# Mutating a minibinder against a Leucobacter thioesterase domain-containing protein

A protein surface built largely from β-strands poses a mixed chemical problem. A binder must cover nonpolar side chains, accommodate charged ones, and replace the hydrogen bonds that any buried backbone groups would otherwise make with water. Here such a surface belongs to a thioesterase domain-containing protein from a Leucobacter species, and the binder has 93 residues.

Target sequence: MEAERVQYFERATYLDVKHAAYGEPEGLGYGEGLLEGFHLLGMIDFLLTSIIEVDDGLNVTPWNYGLDHVRFVSVLRLSDVFRLRVMLSGVQIRPSGTLVSFETSAEVDNRERPGFTATFHSLWTDNSRQGERTAPQQGARGESTNE

Starting binder: MSAVERVVRETVERARERYERSGSGLEVQSYFIAPSDDGRIVVVIQVARRREDERFPDYESRVIFHNLDEEDADLEYVRRVLEDFFDRVLRSA

This is the structural model for those sequences.
Amino acid sequence: MEAERVQYFERATYLDVKHAAYGEPEGLGYGEGLLEGFHLLGMIDFLLTSIIEVDDGLNVTPWNYGLDHVRFVSVLRLSDVFRLRVMLSGVQIRPSGTLVSFETSAEVDNRERPGFTATFHSLWTDNSRQGERTAPQQGARGESTNE
Amino acid sequence: MSAVERVVRETVERARERYERSGSGLEVQSYFIAPSDDGRIVVVIQVARRREDERFPDYESRVIFHNLDEEDADLEYVRRVLEDFFDRVLRSA
């Protein structure tokens, strides 16, 4: 993670305004190279892209559906080396697409505790079928993730 | 069990045996076969290589299928796509 990217995130999320109001240094969180937890969560999408392959040329679009059980376990700083670890934990068919779920962890070099843990849900929609609505009144099929 | 589901399960088991014998450290960590009432079947597979000193394996690739209709599914195509995927992962290991 580069300091410039941390600064961009703080500006984009108005954290620079918040820090100025409390007399904190601009950028790098609290002046110790602190990485914002929500910035790390936002990287899940990018980091997953390198390990996902959709076969047979299907025209699908992945959407960030949601997160569950998010915990910021330990503080990460610019000096830390970390990687995202993921385990495929579920697949559920819905009328709107296929919900694919991952258990994720930000593993930190030379540290037993991760930076965060979270369940990430990605919804893969089939763009070739989005306009057809072949069974709209049967929306109960594959509709609930908690059933 | 549908014929597509059977082909997927058999192909995965063959891949597990092949990975084990290869000594590559590759594992079919998890896979899901998700049929729906409209006849669509989605398959998602995670292959991973366990690395020393790590709790989670490194994940390399996943395969997603959308079968349009189970009755019209080309079982040999399904088998070949999965085998090609497992072969690609092994060759890049």

All structures and outcomes are computed, and none has been confirmed by experiment. Each variant is compared with its parent, the best design up to that point, and mutations always refer to the binder.

## Q29D/F32M/R55K

Predicted binding strength for Q29D/F32M/R55K is far lower than for the parent, the starting design. In the parent, F32 on the binder's first strand lies across target residues L88, S89, G90 and V91, while Q29 and the loop residue R55 only graze the target. The variant cannot be placed reliably, so its contacts are unknown. Flexible methionine may cover this shallow stretch less well than a flat ring.

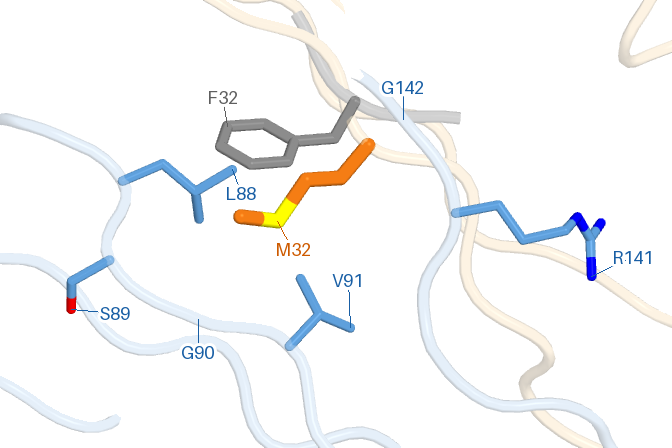
F32M near target L88, S89, G90 and V91, with the old side chain gray, the new one orange and target residues blue. The close-ups each come from a single predicted structure, whose polar contacts are dashed; the text goes by what most predictions agree on, which may be fewer bonds.

## R40M/Q46W

Judged against the parent, the modelled hold of R40M/Q46W is much looser, with no dependable binding arrangement. Both positions lie on the second strand. Removing the charge of R40 should ease repulsion from target R129, but Q46 rests against target M87 and L88 and hydrogen-bonds to the L88 backbone. A bulky indole probably cannot reproduce that amide's geometry.

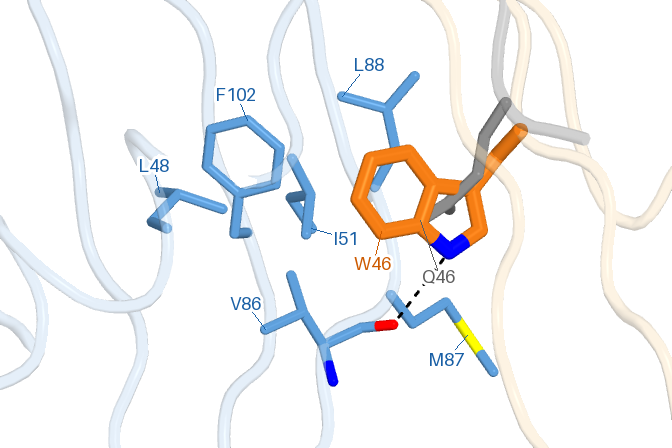
Q46W beside target V86, M87 and L88.

## R40V/I45V/R62Y

The R40V/I45V/R62Y form is predicted to grip much less tightly, and its position is uncertain. Binder I45 only brushes target L88, and R62, on the third strand, brushes target I51 and E53. These light contacts do not explain the loss, though removing the charge at position 40 again fails to rescue a variant.

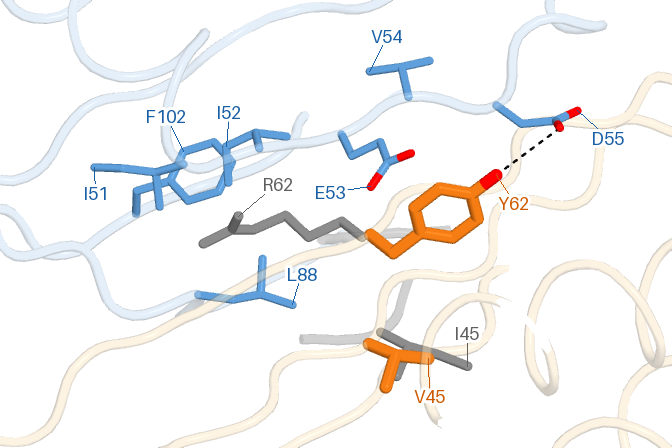
R62Y and I45V with target I51, E53 and L88.

## V42Y/E60D

Computed binding for V42Y/E60D is far weaker, and no trustworthy complex emerges. In the parent, V42 on the second strand meets target I93, whereas the loop residue E60 scarcely reaches target I51. As aspartate keeps the charge, crowding by the much larger tyrosine is the likelier cause.

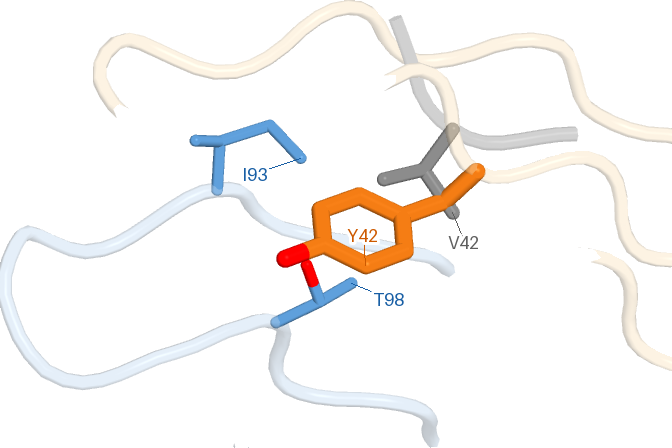
V42Y near target I93 and T98.

## R62E/I64L

Against the parent, R62E/I64L has a much looser predicted hold, without a settled orientation. Both third-strand residues lie lightly against an acidic stretch, R62 near target E53 and I64 near target E53 and D55. Glutamate could be repelled there, and leucine favors strands less than isoleucine does, but the effects cannot be separated.

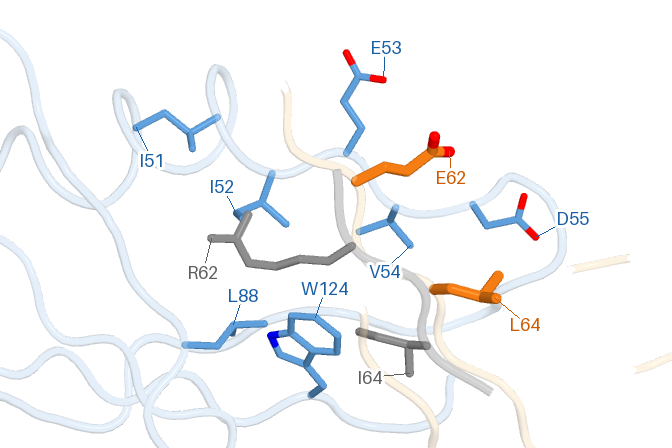
R62E and I64L along target I51 to D55.

## F32L/E54D

The F32L/E54D form grips less tightly in the model and is not placed with confidence. It gives up the ring covering target L88 to V91 and shortens binder E54, a loop residue that forms a salt bridge with target R83. Each replacement keeps the general chemistry, so shape or reach may matter.

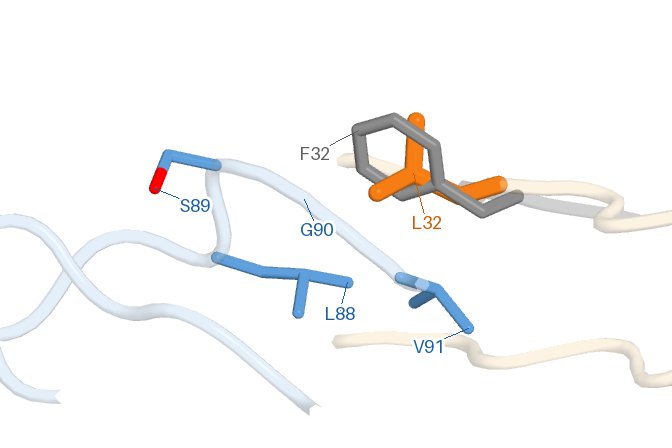
F32L against target L88, S89, G90 and V91.

## F56Y/R88K

Predicted binding for F56Y/R88K falls far below the parent's, leaving no reliable structure. The binder's loop residue F56 contacts target R85, M87 and S105, and R88 on its second helix pairs with target E53. The added hydroxyl may be awkward to bury, or lysine may pair less well than arginine.

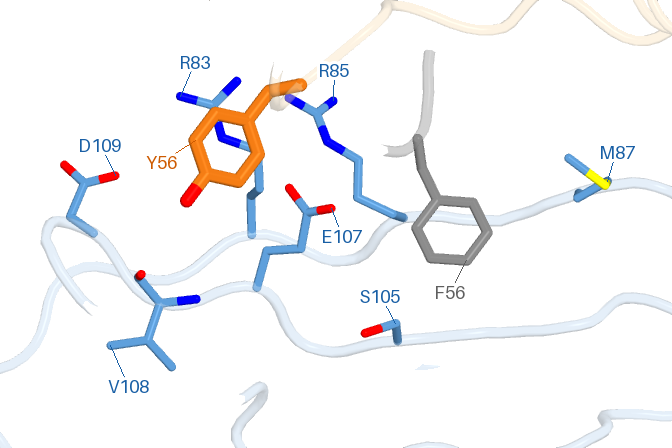
F56Y laid onto the parent's pose, near target R85, M87 and S105.

## V42L/Y59L

The modelled hold of V42L/Y59L is much looser, and its arrangement is unresolved. Position 42 again grows beside target I93, while the binder loop loses the ring of Y59, which lies against target V86. A second setback with a larger residue at 42 suggests limited room, although the lost tyrosine could also account for it.

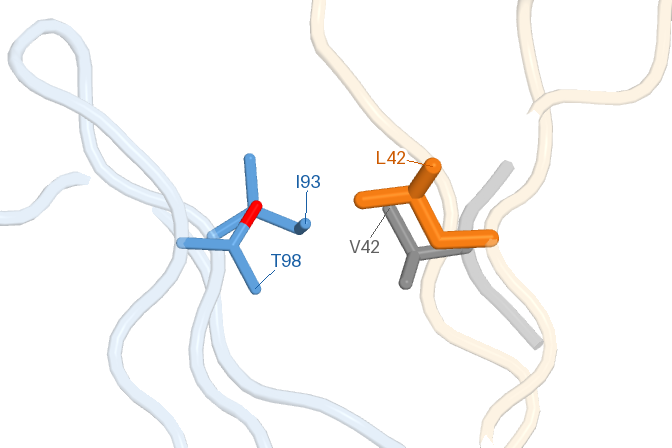
V42L near target I93 and T98.

## A34S/R88F

The A34S/R88F form is expected to grip less tightly, with no convincing placement. On the first strand, serine puts a hydroxyl where A34 meets the nonpolar target I93. Phenylalanine cannot keep the salt bridge from binder R88 to target E53. Either mismatch could contribute.

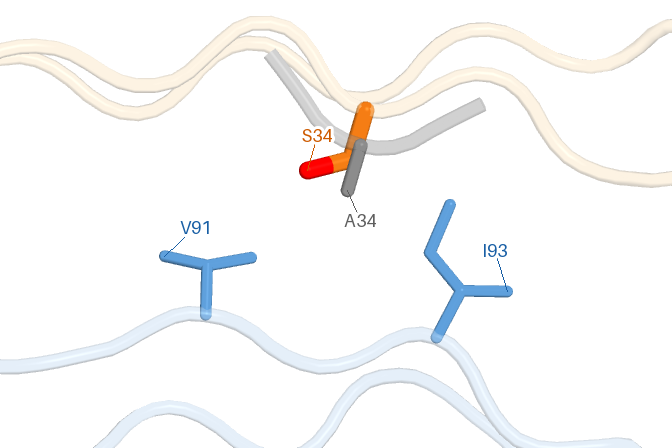
A34S beside target V91 and I93.

## F32M/R62M/I64V

Computed binding for F32M/R62M/I64V is far weaker, and the complex is again ill defined. The binder's third strand changes at two lightly contacting positions, and the ring over target L88 to V91 is removed. Every variant lacking F32 has fared poorly, which suggests a role for the ring without isolating it.

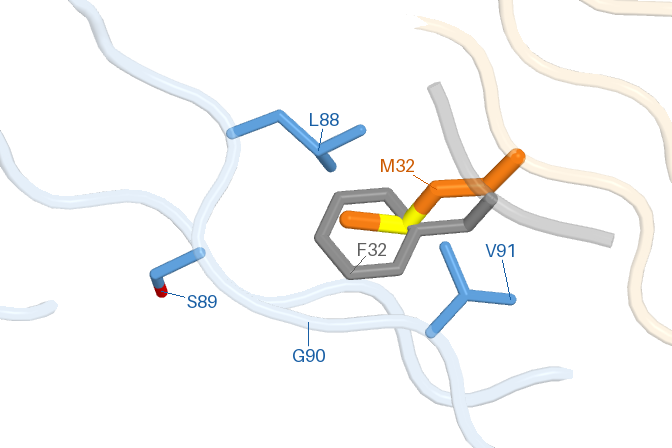
F32M against target L88, S89, G90 and V91.

## E60N/F85Y

Relative to the parent, the predicted hold of E60N/F85Y is looser. Binder N60 skims target I51 and E53, while Y85 on the second helix loses the faint contact that F85 made with E53. Elsewhere, binder F56 gains contact with target E107, but S30 loses its hydrogen bond to the target L88 backbone. These small changes offer no clear explanation, and the starting design remains the parent.

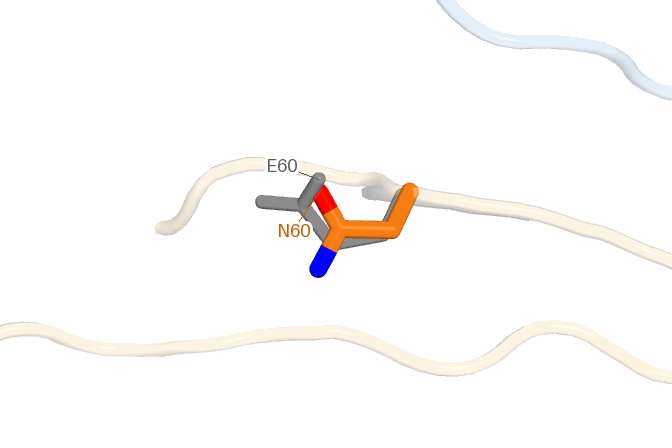
E60N, with no target residue close enough to be drawn.

## S30A/N67R

The S30A/N67R form is predicted to grip more tightly and becomes the parent. On the first strand, A30 trades serine's backbone hydrogen bond for nonpolar contact with target L88. On the third, N67 had no consistent partner, but R67 reaches target L58 and forms a salt bridge with D126, despite the target's nearby R129. Binder H66 also gains a hydrogen bond to target D55. Arginine's reach and alanine's fit against leucine may both help.

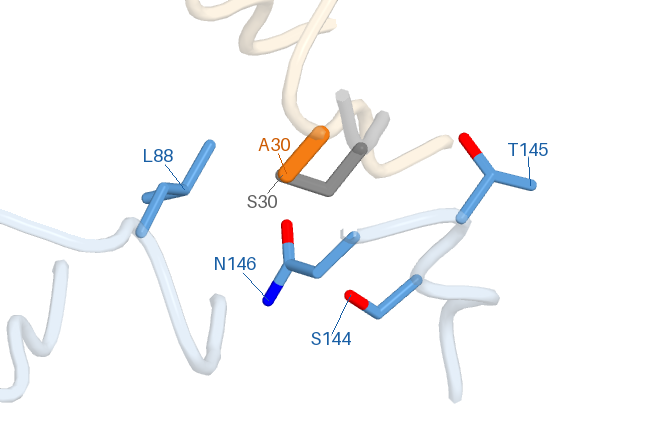
S30A near target L88 and S144 to N146.

## R40Q/V44G/R88P

Predicted binding for R40Q/V44G/R88P is far weaker than for the new parent. Binder Q40 replaces repulsion from target R129 with a hydrogen bond. However, glycine removes the second-strand side chain that covered target L88 and V91, and proline, a poor helix residue, loses the salt bridge to target E53. The binder shifts, parting its V63 from target I52 and its F65 from target L58 and T98. These losses probably outweigh the new bond.

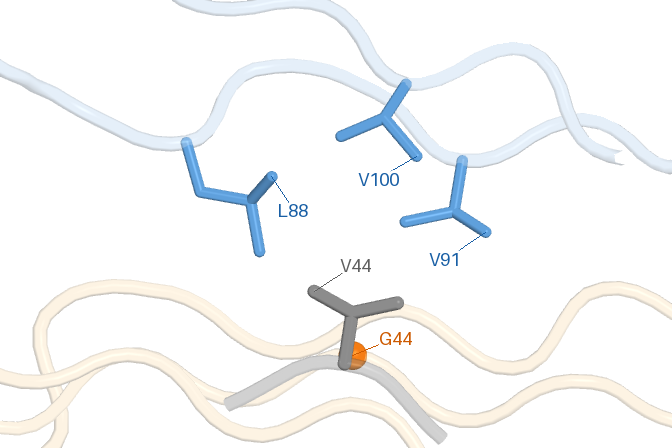
V44G near target L88, V91 and V100.

## Q29R/V42A/E60K

The modelled hold of Q29R/V42A/E60K is firmer, and all three mutations are carried forward. In the parent, Q29 makes a backbone hydrogen bond with target N146. R29 instead bonds to the backbone of target V86 and lies along M87, apparently tolerating the like charge of target R85. Binder A42 still contacts target I93, and A34 gains target V91, consistent with a smaller residue at 42 letting the strands settle. Position 60 has no lasting contact before or after.

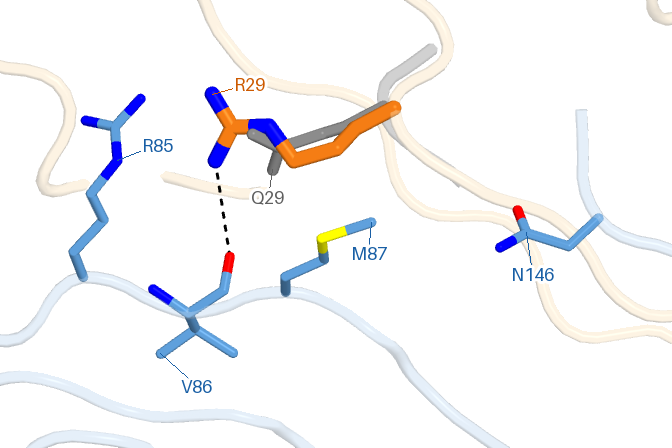
Q29R with target R85, V86, M87 and N146.

## A34F/I41Y/R51K

The A34F/I41Y/R51K form grips much less tightly in the prediction and has no credible placement. Binder A34 sits against target V91, I41 on the second strand grazes target I93, and the loop residue R51 has no steady partner. Two added rings may overfill a region where alanine suffices.

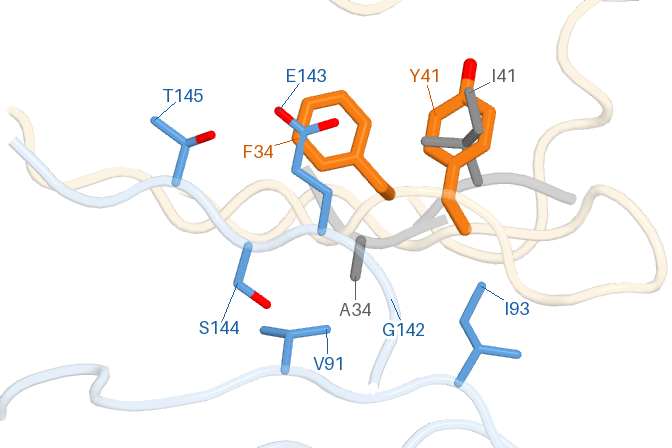
A34F and I41Y laid onto the parent's pose, near target V91 and I93.

## Q46F/R51S

Computed binding for Q46F/R51S is far weaker, with the binder's position left uncertain. In this parent, Q46 hydrogen-bonds to the backbone of both target V86 and L88, which a phenyl ring cannot do. Since binder R51 makes no regular contact, the lost amide is the likelier cause, in agreement with the Q46W variant.

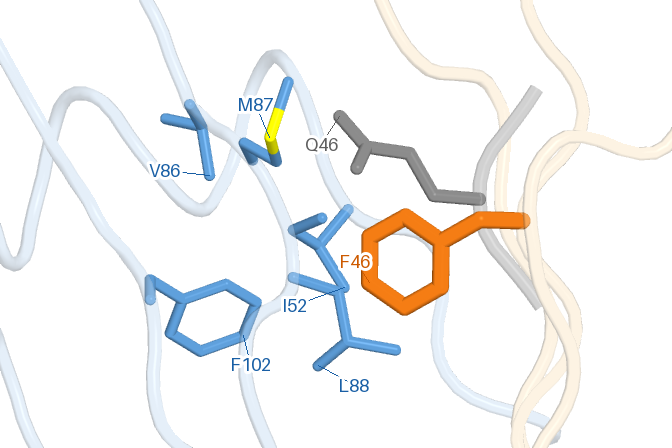
Q46F beside target V86, M87 and L88.

## R29M/R40W/F65S

Against the parent, R29M/R40W/F65S has a much looser predicted hold. Binder M29 keeps contact with target M87 but loses the hydrogen bond to V86, and W40 strengthens a marginal contact with target I93. On the third strand, F65 covered target V54, L58 and T98, whereas serine only grazes the latter two. The binder shifts and its A30 leaves target L88. The missing ring and hydrogen bond plausibly cost more than tryptophan adds.

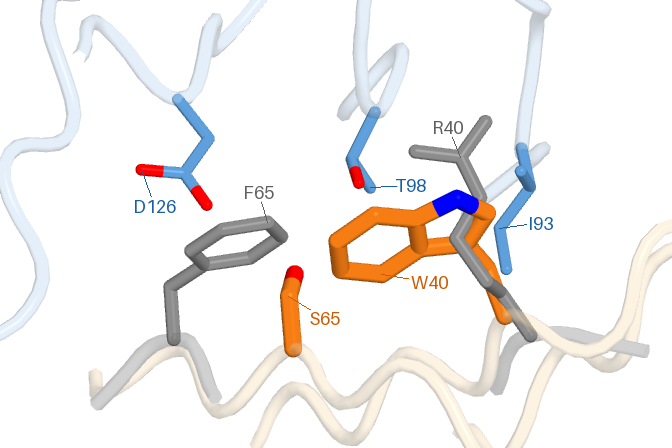
F65S and R40W near target I93, T98 and D126, with the old binder laid onto the new pose.

## R62S/H66F

The R62S/H66F form is predicted to grip more tightly and is kept. Neither third-strand side chain explains this directly: position 62 exchanges a faint contact with target I51 for one with E53, and F66 loses histidine's light contacts with target D55 and L58. The binder shifts, bringing its R40 against target I93, its F56 against target V81, and its E54 into a salt bridge with target R85. Binder F65 leaves target V54, and binder R88 leaves target E53. The gain may come from this repositioning.

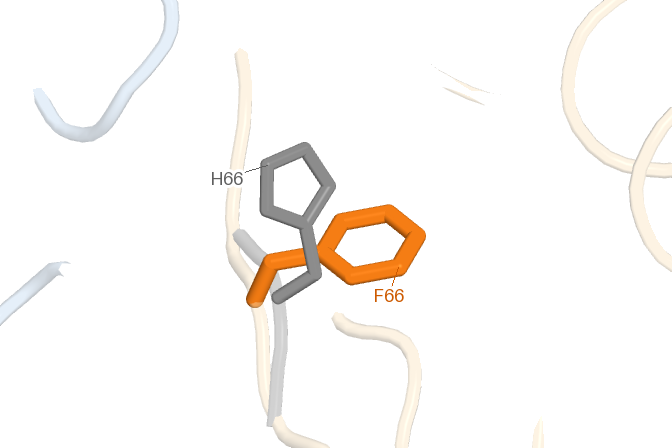
H66F with the old binder laid onto the new pose and no target residue close enough to be drawn.

## What the target wants from a binder

The best design carries Q29R/S30A/V42A/E60K/R62S/H66F/N67R. Its interface is confidently modelled, and its predicted binding is far stronger than at the start.

Final binder: MSAVERVVRETVERARERYERSGSGLEVRAYFIAPSDDGRIAVVIQVARRREDERFPDYKSSVIFFRLDEEDADLEYVRRVLEDFFDRVLRSA

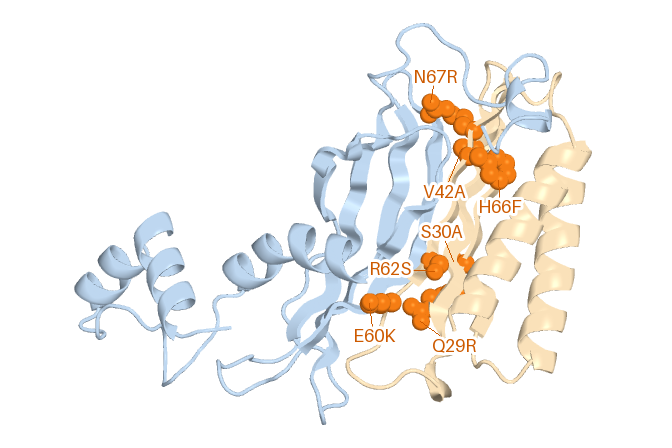
The final complex, with the target pale blue, the binder pale orange and side chains that differ from the start as orange spheres.

Because mutations always came in groups, individual preferences remain inferences. Over target L88 to I93, the predictions favor a close-fitting nonpolar surface from the binder: a ring at 32, valine at 44, and alanine at 30, 34 and 42. Beside it, binder R29 and Q46 supply side chains able to hydrogen-bond to the target backbone at V86 and, for Q46, L88.

Along target I51 to D55, the final model pairs backbone with backbone through binder S61, V63 and F65. The F65 ring covers target L58, V60, T98 and W124, and the long binder R67 hydrogen-bonds to target T98. Binder F56 and Y59 lie against target R83 and its neighbors, while salt bridges join binder E54, R51 and R88 to target R85, E107 and D55, respectively.

The predictions argue against enlarging binder positions 34 and 42, placing a ring at 46, or stripping nonpolar bulk from 32, 44 and 65. They also favor keeping arginine at binder positions 40 and 88, where every replacement belongs to a poorer variant.